# Mutating a nanobody against a DUF2442 domain-containing protein

The target is a DUF2442 domain-containing protein from the Terrabacteria group.

Target sequence: MSSSIVHHPNSPPKATSARVSDEHLVVVLADGRELTVPLAWFDWLASAAPAQRVDLEIVEGGHGIWWPSLDDGLSVAGLMGVSEGD

Starting nanobody (both chains are numbered sequentially): QVKLQQSGGGLVQPGGSLRLSCAASESVSNIYSTGWYRQAPGNQRELVATILGSGIIDYADSVKGRFTISRDNAKNTVYLQMNNLEPGDTAVYYCNLALYRNIYQFKRYWGQGTQVTVSS

In silico complex, binder last:
């Protein structure tokens, strides 16, 4: 339908959901991709209790993932290596 | 540590207007997002409006066309202009500031809350 090869939207990527296993964070994106990153990249998340790690919410209209019991969050664009600032 | 001081709010008749302000205690340059949330009694807190660090603005459907979010970087202050207020807008409004700690991680900070009451 639409060309995906030359498409590079300027809007920040949006998550629709996320899940955490013992070793990975998996983020489901609105465009259908899944992003998997090691929990070990984030010591505050990796060292948390398993129940705290799974207690997350999608925030900022899909641009962030927030862990209320850890008082911490991750930028979806940041996980993809893209700066949202400036 | 940054602190948020809210001002504005109060009692207003339906159709009226209010402007909320939220001033950060210090200049910030690493904004992930800033915005406004509200919570009515018995309800969960909901997003009203947000500005991302990129400048993208989002509004909840229930306030589009009536509310306007803006930021004055020189004053480290975010505003919410609320026009054509309805009884359903009655809530405690909280400002939010989220700051990057690094390219991945952000931390959230909250204002103390301010009551907005729309009643005839």
């Amino acid at each position: 339908m639409s060309s995906s090869i030359v498409h590079h939207p300027n809007s920040p990527p949006k998550a629709t959901s996320a899940r955490v296993s013992d070793e990975h964070l998996v983020v489901v994106l609105a465009d259908g991709r899944e992003l998997t990153v090691p929990l070990a990249w984030f010591d505050w998340l990796a060292s948390a209790a398993p129940a705290q790690r799974v207690d997350l919410e999608i925030v900022e209209g899909g641009h962030g993932i927030w862990w209320p019991s850890l008082d911490d969050g991750l930028s979806v664009a940041g996980l993809m290596g893209v700066s949202e600032g400036d | 540590q940054v602190k948020l001081q809210q001002s504005g709010g109060g009692l207003v008749q339906p159709g009226g207007s209010l402007r909320l302000s939220c001033a950060a205690s210090e200049s910030v340059s690493n904004i992930y997002s800033t915005g406004w949330y509200r919570q009515a009694p018995g309800n969960q807190r909901e997003l009203v409006a947000t500005i991302l660090g990129s400048g993208i603005i989002d509004y909840a459907d229930s306030v589009k066309g009536r509310f306007t979010i803006s930021r004055d970087n020189a004053k480290n202050t975010v505003y919410l202009q609320m026009n054509n207020l309805e009884p359903g807008d009655t809530a405690v409004y909280y400002c939010n500031l989220a700051l990057y700690r690094n390219i991945y991680q952000f931390k959230r900070y909250w204002g103390q809350g301010t009551q907005v009451t729309v009643s005839s």

All structures and binding effects here are computed, and only experiments could confirm them.

## Trial 1: T50S and F106S

Combining T50S in CDR2 with F106S in CDR3 is predicted to be strongly deleterious. No reliable bound structure emerges, so only the old contacts can guide us.

The nanobody's Thr50 only grazes target Glu60. Its Phe106, however, lies against Gly64, Trp66, Gly73, Leu74 and Ser75 in the target's strands and makes a backbone hydrogen bond with Gly73. Glycines leave room for a flat ring, which serine cannot replace. F106S is the likelier cause, although the pair does not isolate it.

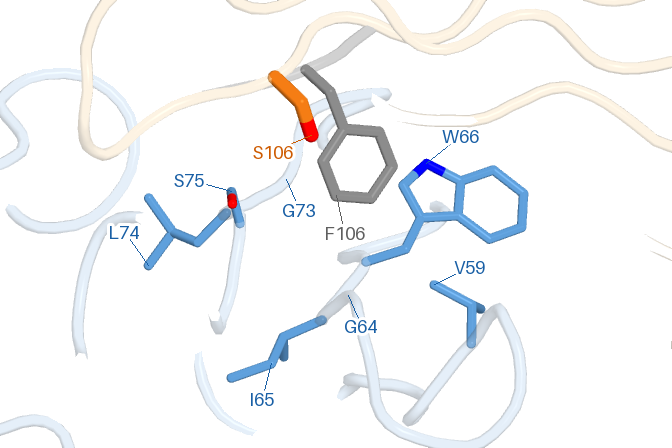
F106S near target Gly64, Trp66 and Gly73, with the old side chain in gray, the new one in orange and target residues in blue. Each close-up shows one of several predicted models, with close polar atoms joined by dashes; only those that persist from model to model count as bonds in the text.

## Trial 2: Q105R

The CDR3 mutation Q105R is predicted to destabilize the complex. Gln105 rests against target Trp44 and Asp72 and hydrogen-bonds to the aspartate. Arginine keeps that packing and turns the hydrogen bond into a salt bridge, but the nanobody's Lys107 loses its own salt bridge to Asp72. The two positive side chains may be competing for one carboxylate.

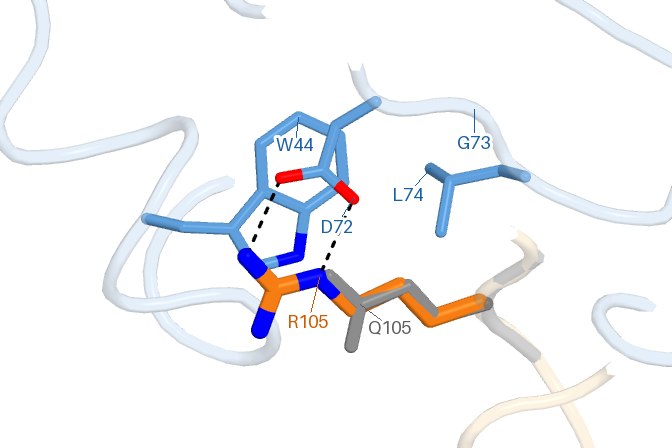
Q105R beside target Trp44 and Asp72.

## Trial 3: R101N and Q105F

Together, R101N and Q105F in CDR3 are predicted to be highly deleterious, and the model cannot place the nanobody with confidence. Arg101 has only marginal contact with target Asp72, while Gln105 hydrogen-bonds to it. Phenylalanine cannot make that bond and may be too bulky beside target Trp44. Removing a positive charge near the aspartate could also contribute.

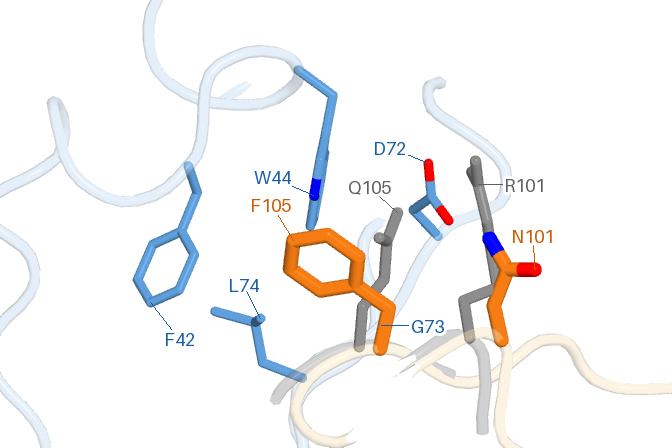
Q105F and R101N with target Phe42, Trp44 and Asp72.

## Trial 4: Y32Q and L52E

Pairing Y32Q in CDR1 with L52E in CDR2 is predicted to destabilize the complex. Tyr32 lies against target Glu60, His63 and Ser75 and hydrogen-bonds to the backbone of His63 and Gly64. Glutamine retains only the bond to His63. Glu52 keeps the leucine's contact with His63 and adds a hydrogen bond to it.

Elsewhere, nanobody Arg101 gains a salt bridge to target Asp72, and nanobody Ser54 loses its backbone bond with target Glu84. The new polar contacts apparently do not repay the losses, among which the ring's packing may matter most.

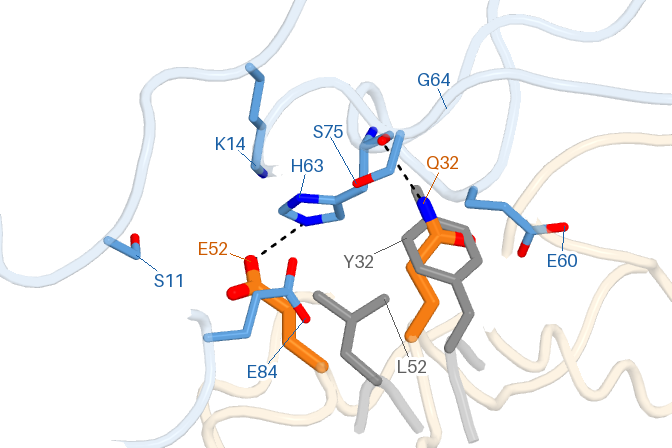
Y32Q and L52E among target Glu60, His63, Gly64 and Ser75.

## Trial 5: Y100F and Y104I

The CDR3 pair Y100F and Y104I is predicted to be neutral, so the working design stays as it is. Without its hydroxyl, residue 100 loses a hydrogen bond to target Glu84 and makes only glancing contact. Ile104 keeps the tyrosine's contacts with target Phe42, Gly78 and Leu79 and its backbone bond with Ser75, and also reaches Leu74. Nanobody Asp58 gains a hydrogen bond to target His63.

Position 104 appears not to need an aromatic ring, although gains and losses could be cancelling here.

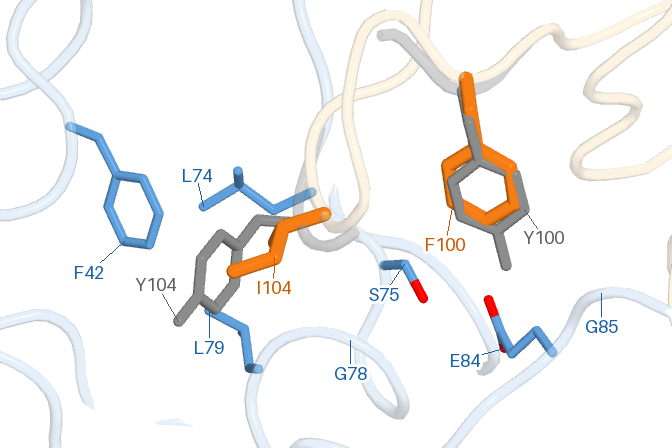
Y104I and Y100F with target Phe42, Gly78, Leu79 and Glu84.

## Trial 6: G53S and F106N

G53S in CDR2 with F106N in CDR3 is predicted to destabilize the complex severely, leaving no trustworthy binding geometry. Nanobody Gly53 hardly contacts target Glu84, though a side chain there could strain the loop. As in trial 1, the ring at 106 gives way to a small polar group, poorly suited to the surface around target Trp66 and Leu74. Suspicion again falls on position 106, but a second mutation again clouds the comparison.

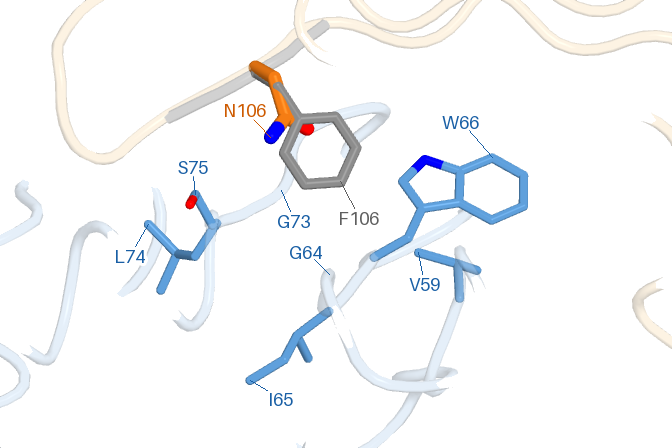
F106N near target Gly64, Trp66 and Leu74.

## Trial 7: F106Y

On its own, F106Y is predicted to be strongly deleterious, and no dependable complex is obtained. Tyrosine adds only a hydroxyl to the ring that sits against target Gly64, Trp66 and Leu74. The site may have no room for that oxygen, or may bury it without a hydrogen-bonding partner. Aromatic character alone is not enough.

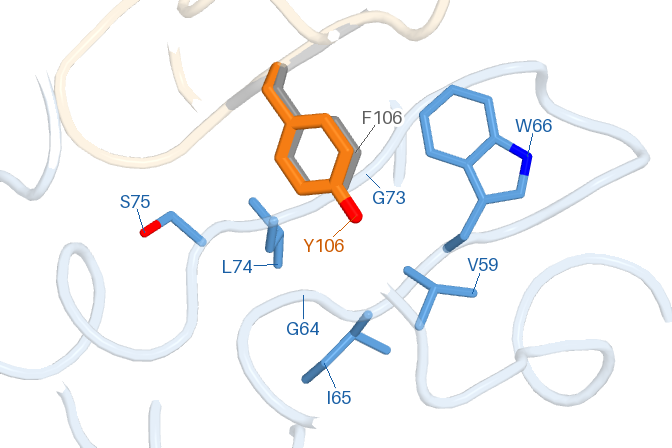
F106Y with target Gly64, Trp66, Gly73 and Leu74.

## Trial 8: F106M

F106M is predicted to destabilize the complex greatly. Methionine preserves the backbone bond with target Gly73 and the contacts with Gly64, Trp66 and Gly73, but loses those with Leu74 and Ser75. Nanobody Tyr100 gains hydrogen bonds to the backbone of target Glu84 and Gly85, and leans on the latter, without making up the difference. A slender, flexible chain probably covers this site less completely than a ring does.

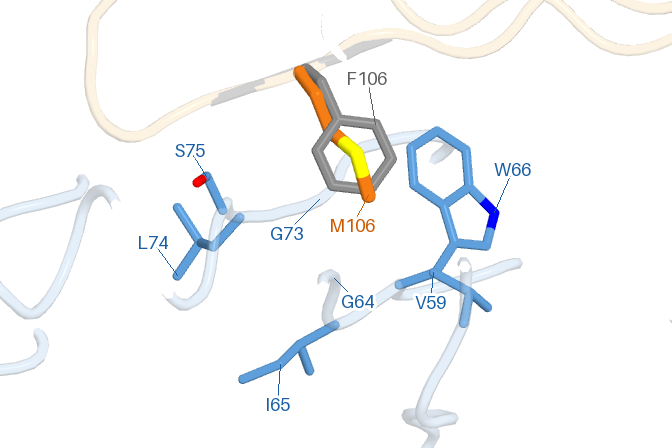
F106M with target Trp66, Gly73, Leu74 and Ser75.

## Trial 9: F106L

A large deleterious effect is predicted for F106L, with the nanobody's placement left uncertain. Leucine is hydrophobic, but it is shorter than phenylalanine and branched, so it probably cannot lie flat against target Gly64 and Gly73. Taken with tyrosine and methionine, this suggests that the site selects for shape as well as hydrophobicity.

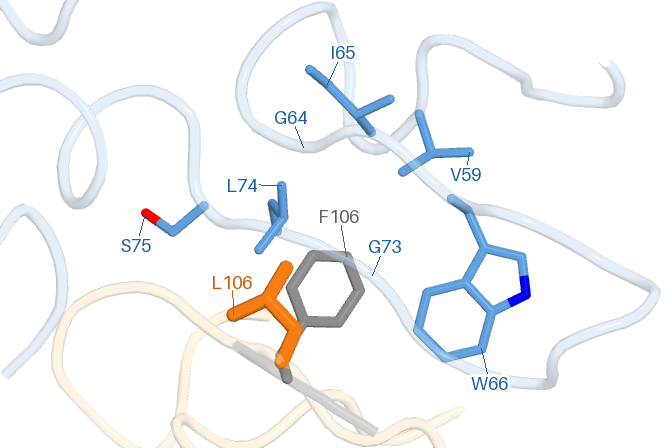
F106L near target Gly64, Trp66 and Gly73.

## Trial 10: I103M

The CDR3 mutation I103M is predicted to be neutral and is not kept. Ile103 merely brushes target Ser75 and Gly78, and methionine brushes only Gly78. With so little contact before or after, exchanging one hydrophobic side chain for another has little to alter.

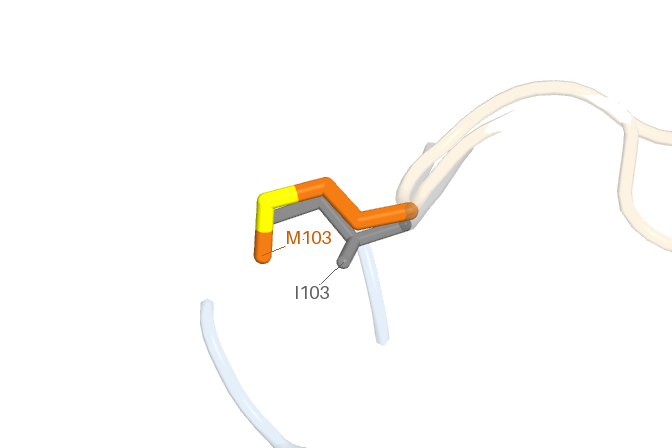
I103M, with no target residue close enough to be drawn.

## Trial 11: Q105R and K107V

Q105R together with K107V is predicted to be deleterious. Arg105 again lies against target Trp44 and forms a salt bridge with Asp72. Lys107 has salt bridges to target Asp71 and Asp72 and a hydrogen bond to the Asp71 backbone, whereas valine only skims this acidic patch.

Removing the possible competitor thus does not rescue Q105R. Since that mutation is already unfavorable alone, the separate cost of K107V remains unclear.

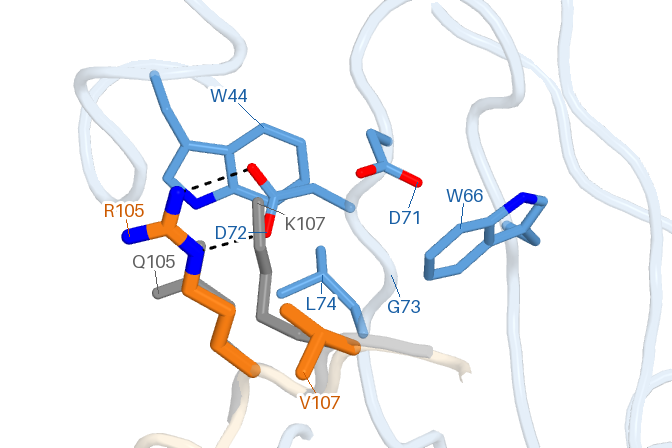
Q105R and K107V with target Trp44, Asp71 and Asp72.

## Trial 12: Y104R

Y104R is predicted to stabilize the complex, and it enters the working design. Arginine keeps the tyrosine's backbone bond with target Ser75 and its contacts with Phe42, Gly78 and Leu79, and it extends to Trp41. Its long aliphatic stem can lie along a nonpolar surface while the charged tip stays near solvent.

Other nanobody residues adjust too: Leu52 meets target Glu84, Asp58 hydrogen-bonds to His63, and Tyr100 bonds to the Glu84 backbone. The benefit may therefore be spread across the interface.

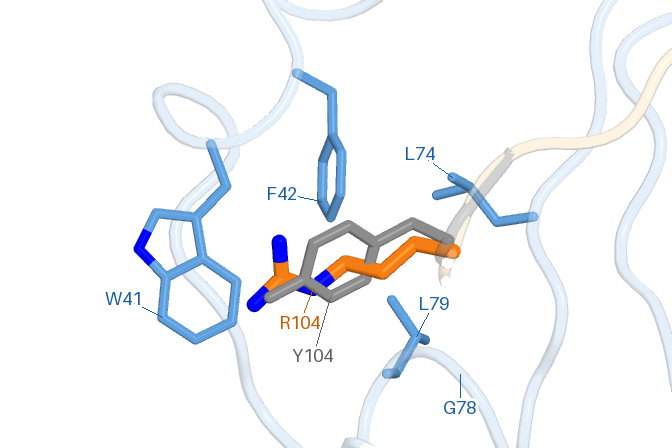
Y104R with target Trp41, Phe42, Gly78 and Leu79.

## Trial 13: R104Q

R104Q is predicted to be neutral, and the working design retains arginine. Glutamine keeps the backbone bond with target Ser75 and the contacts with Phe42 and Gly78, but gives up Trp41 and Leu79. Nanobody Tyr32 regains contact with target Glu60.

This refines our reading of trial 12, since neither the positive charge nor the reach to Trp41 seems essential. A flexible chain with a polar end may suffice, though the contacts do not explain its advantage over tyrosine.

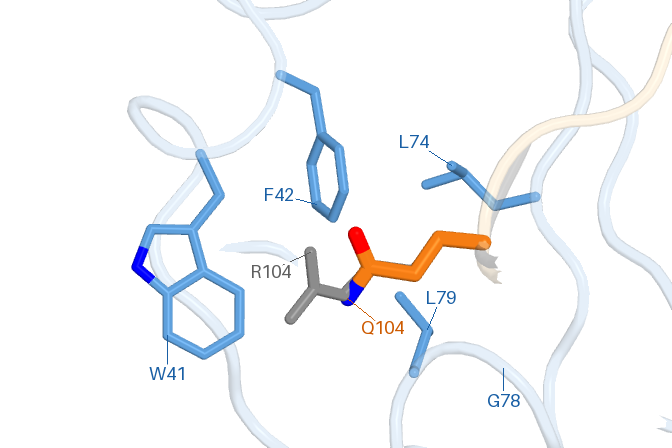
R104Q with target Trp41, Phe42, Gly78 and Leu79.

## Trial 14: Y100D

The mutation Y100D is predicted to destabilize the complex sharply, and no credible bound arrangement is found. In the working design, Tyr100 rests against target Glu84 and Gly85 and hydrogen-bonds to the Glu84 backbone. Aspartate removes the ring and brings a negative charge toward the target's acidic tail. Phenylalanine was tolerated within the pair of trial 5, so lost bulk or charge repulsion is a likelier explanation than the missing hydroxyl.

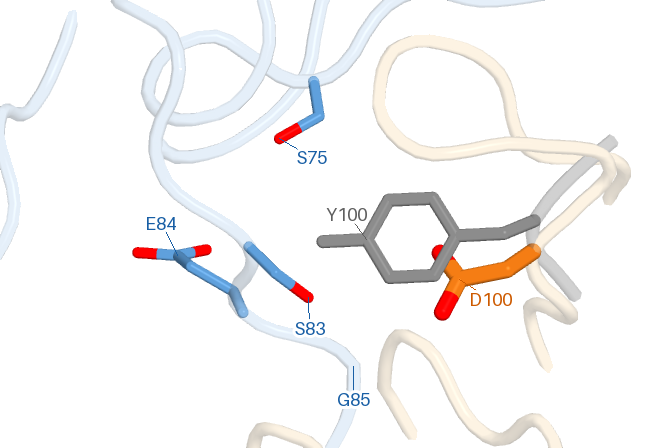
Y100D near target Ser75, Glu84 and Gly85.

## Trial 15: I103F and R108P

The CDR3 combination of I103F and R108P is predicted to be highly deleterious, with no well-defined complex. Ile103 now lies against target Gly81, Val82 and Ser83, where a ring might be crowded. Arg108 contacts target Val59 and Trp66 and forms a salt bridge with Glu60. Proline cannot supply that bridge and restricts the backbone close to nanobody Phe106. Either mutation, or both, could be responsible.

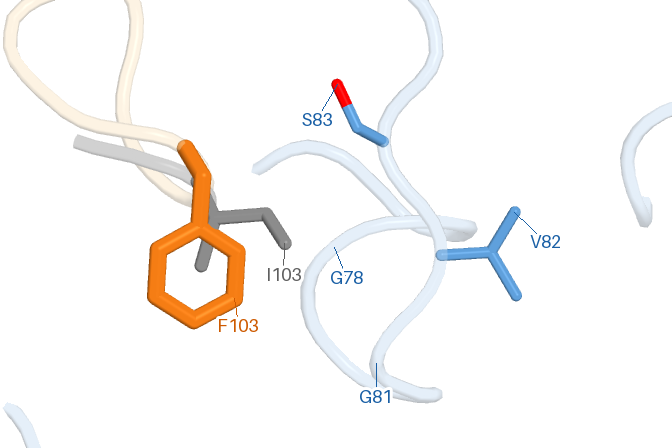
I103F with target Gly81, Val82 and Ser83.

## Trial 16: Y32F and I56T

Y32F in CDR1 with I56T in CDR2 is predicted to be beneficial, and both are carried forward. Tyr32 touches target Ser75 and hydrogen-bonds to the backbone of His63 and Gly64. Phenylalanine gives up those bonds but settles against Glu60, His63, Gly64 and Ser75. Thr56 maintains the isoleucine's contact with target Pro12.

Nanobody Ser33 gains packing against target Glu60 and Asn96 gains a hydrogen bond to it, while Leu52 and Ser54 lose contact with target Glu84. Alongside trial 4, this suggests that the ring at 32 matters more than its hydroxyl, but neither mutation is tested alone.

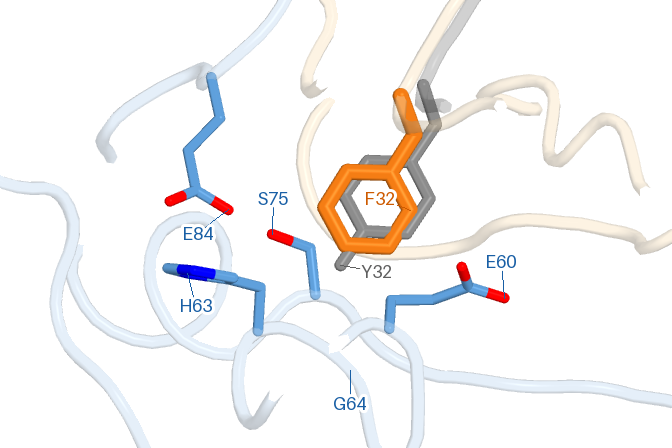
Y32F with target Glu60, His63, Gly64 and Ser75.

## Trial 17: S33A and A98S

S33A in CDR1 and A98S in CDR3 are together predicted to stabilize the complex, and both join the working design. Ala33 still touches target Glu60 but loses the serine's hydrogen bond. Position 98, previously only just in reach of Glu60, now donates one.

The nanobody's framework Tyr37 also gains a hydrogen bond to Glu60, while Asn96 loses its own, and Phe106 gains contact with target Val59. The carboxylate may be better served by this arrangement of donors, with the credit belonging to the pair.

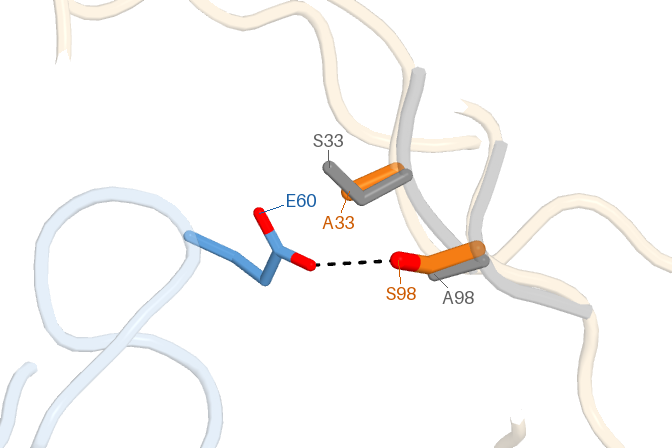
S33A and A98S beside target Glu60.

## Trial 18: Q105V and K107R

The pair Q105V and K107R is predicted to be neutral and is not adopted. Valine keeps the glutamine's packing against target Trp44 and Asp72 but loses its hydrogen bond. Arg107 preserves the lysine's salt bridge to Asp72 and its bond to the Asp71 backbone, though not its packing on Asp72. Nanobody Tyr100 gains a hydrogen bond to target Ser75. The bond from Gln105 seems dispensable in this setting, where a positive residue remains at 107.

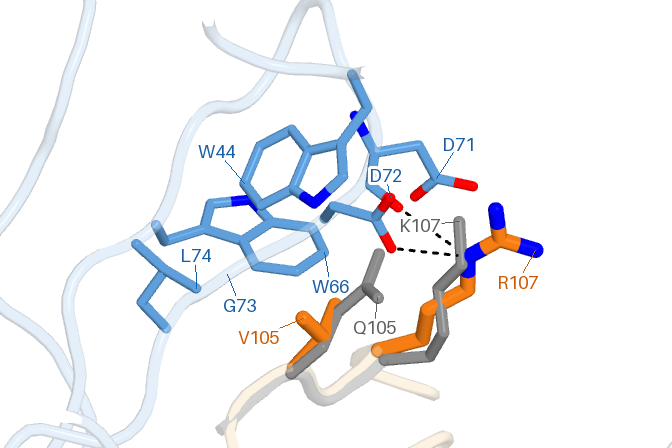
Q105V and K107R with target Trp44, Asp71 and Asp72.

## The final design

The best design is the one from trial 17, carrying Y32F, S33A, I56T, A98S and Y104R. Its interface is modelled with confidence, and it is predicted to bind far more favorably than the starting nanobody.

Final sequence: QVKLQQSGGGLVQPGGSLRLSCAASESVSNIFATGWYRQAPGNQRELVATILGSGTIDYADSVKGRFTISRDNAKNTVYLQMNNLEPGDTAVYYCNLSLYRNIRQFKRYWGQGTQVTVSS

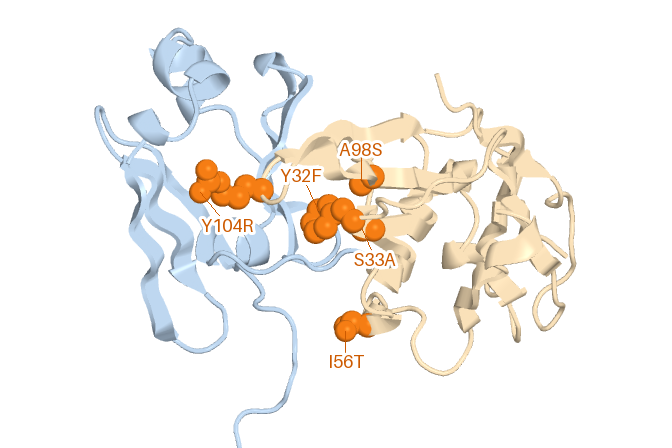
The whole final complex, with the target in pale blue, the nanobody in pale orange and the side chains that differ from the start as orange spheres.

## What this target wants from a binder

Above all, the predictions favor phenylalanine at nanobody position 106, against target Gly64, Trp66 and Gly73 to Ser75, with backbone bonds from 106 to Gly73 and from 104 to Ser75. Position 104, beside target Phe42 and Gly78, is more permissive, and arginine or glutamine does best there.

Around the target's acidic residues, the predictions favor a positive side chain at 107 for Asp72, with glutamine or possibly valine at 105. Target Glu60 is best served by nanobody Arg108, Ser98 and Tyr37, with alanine at 33. Rings are preferred at 32, against target His63, and at 100, against target Glu84.

The predictions argue against every tested replacement of Phe106, against arginine at 105 and against aspartate at 100. Glutamine at 32, phenylalanine at 103 or 105, valine at 107 and proline at 108 also deserve caution, although each is tested only as part of a pair.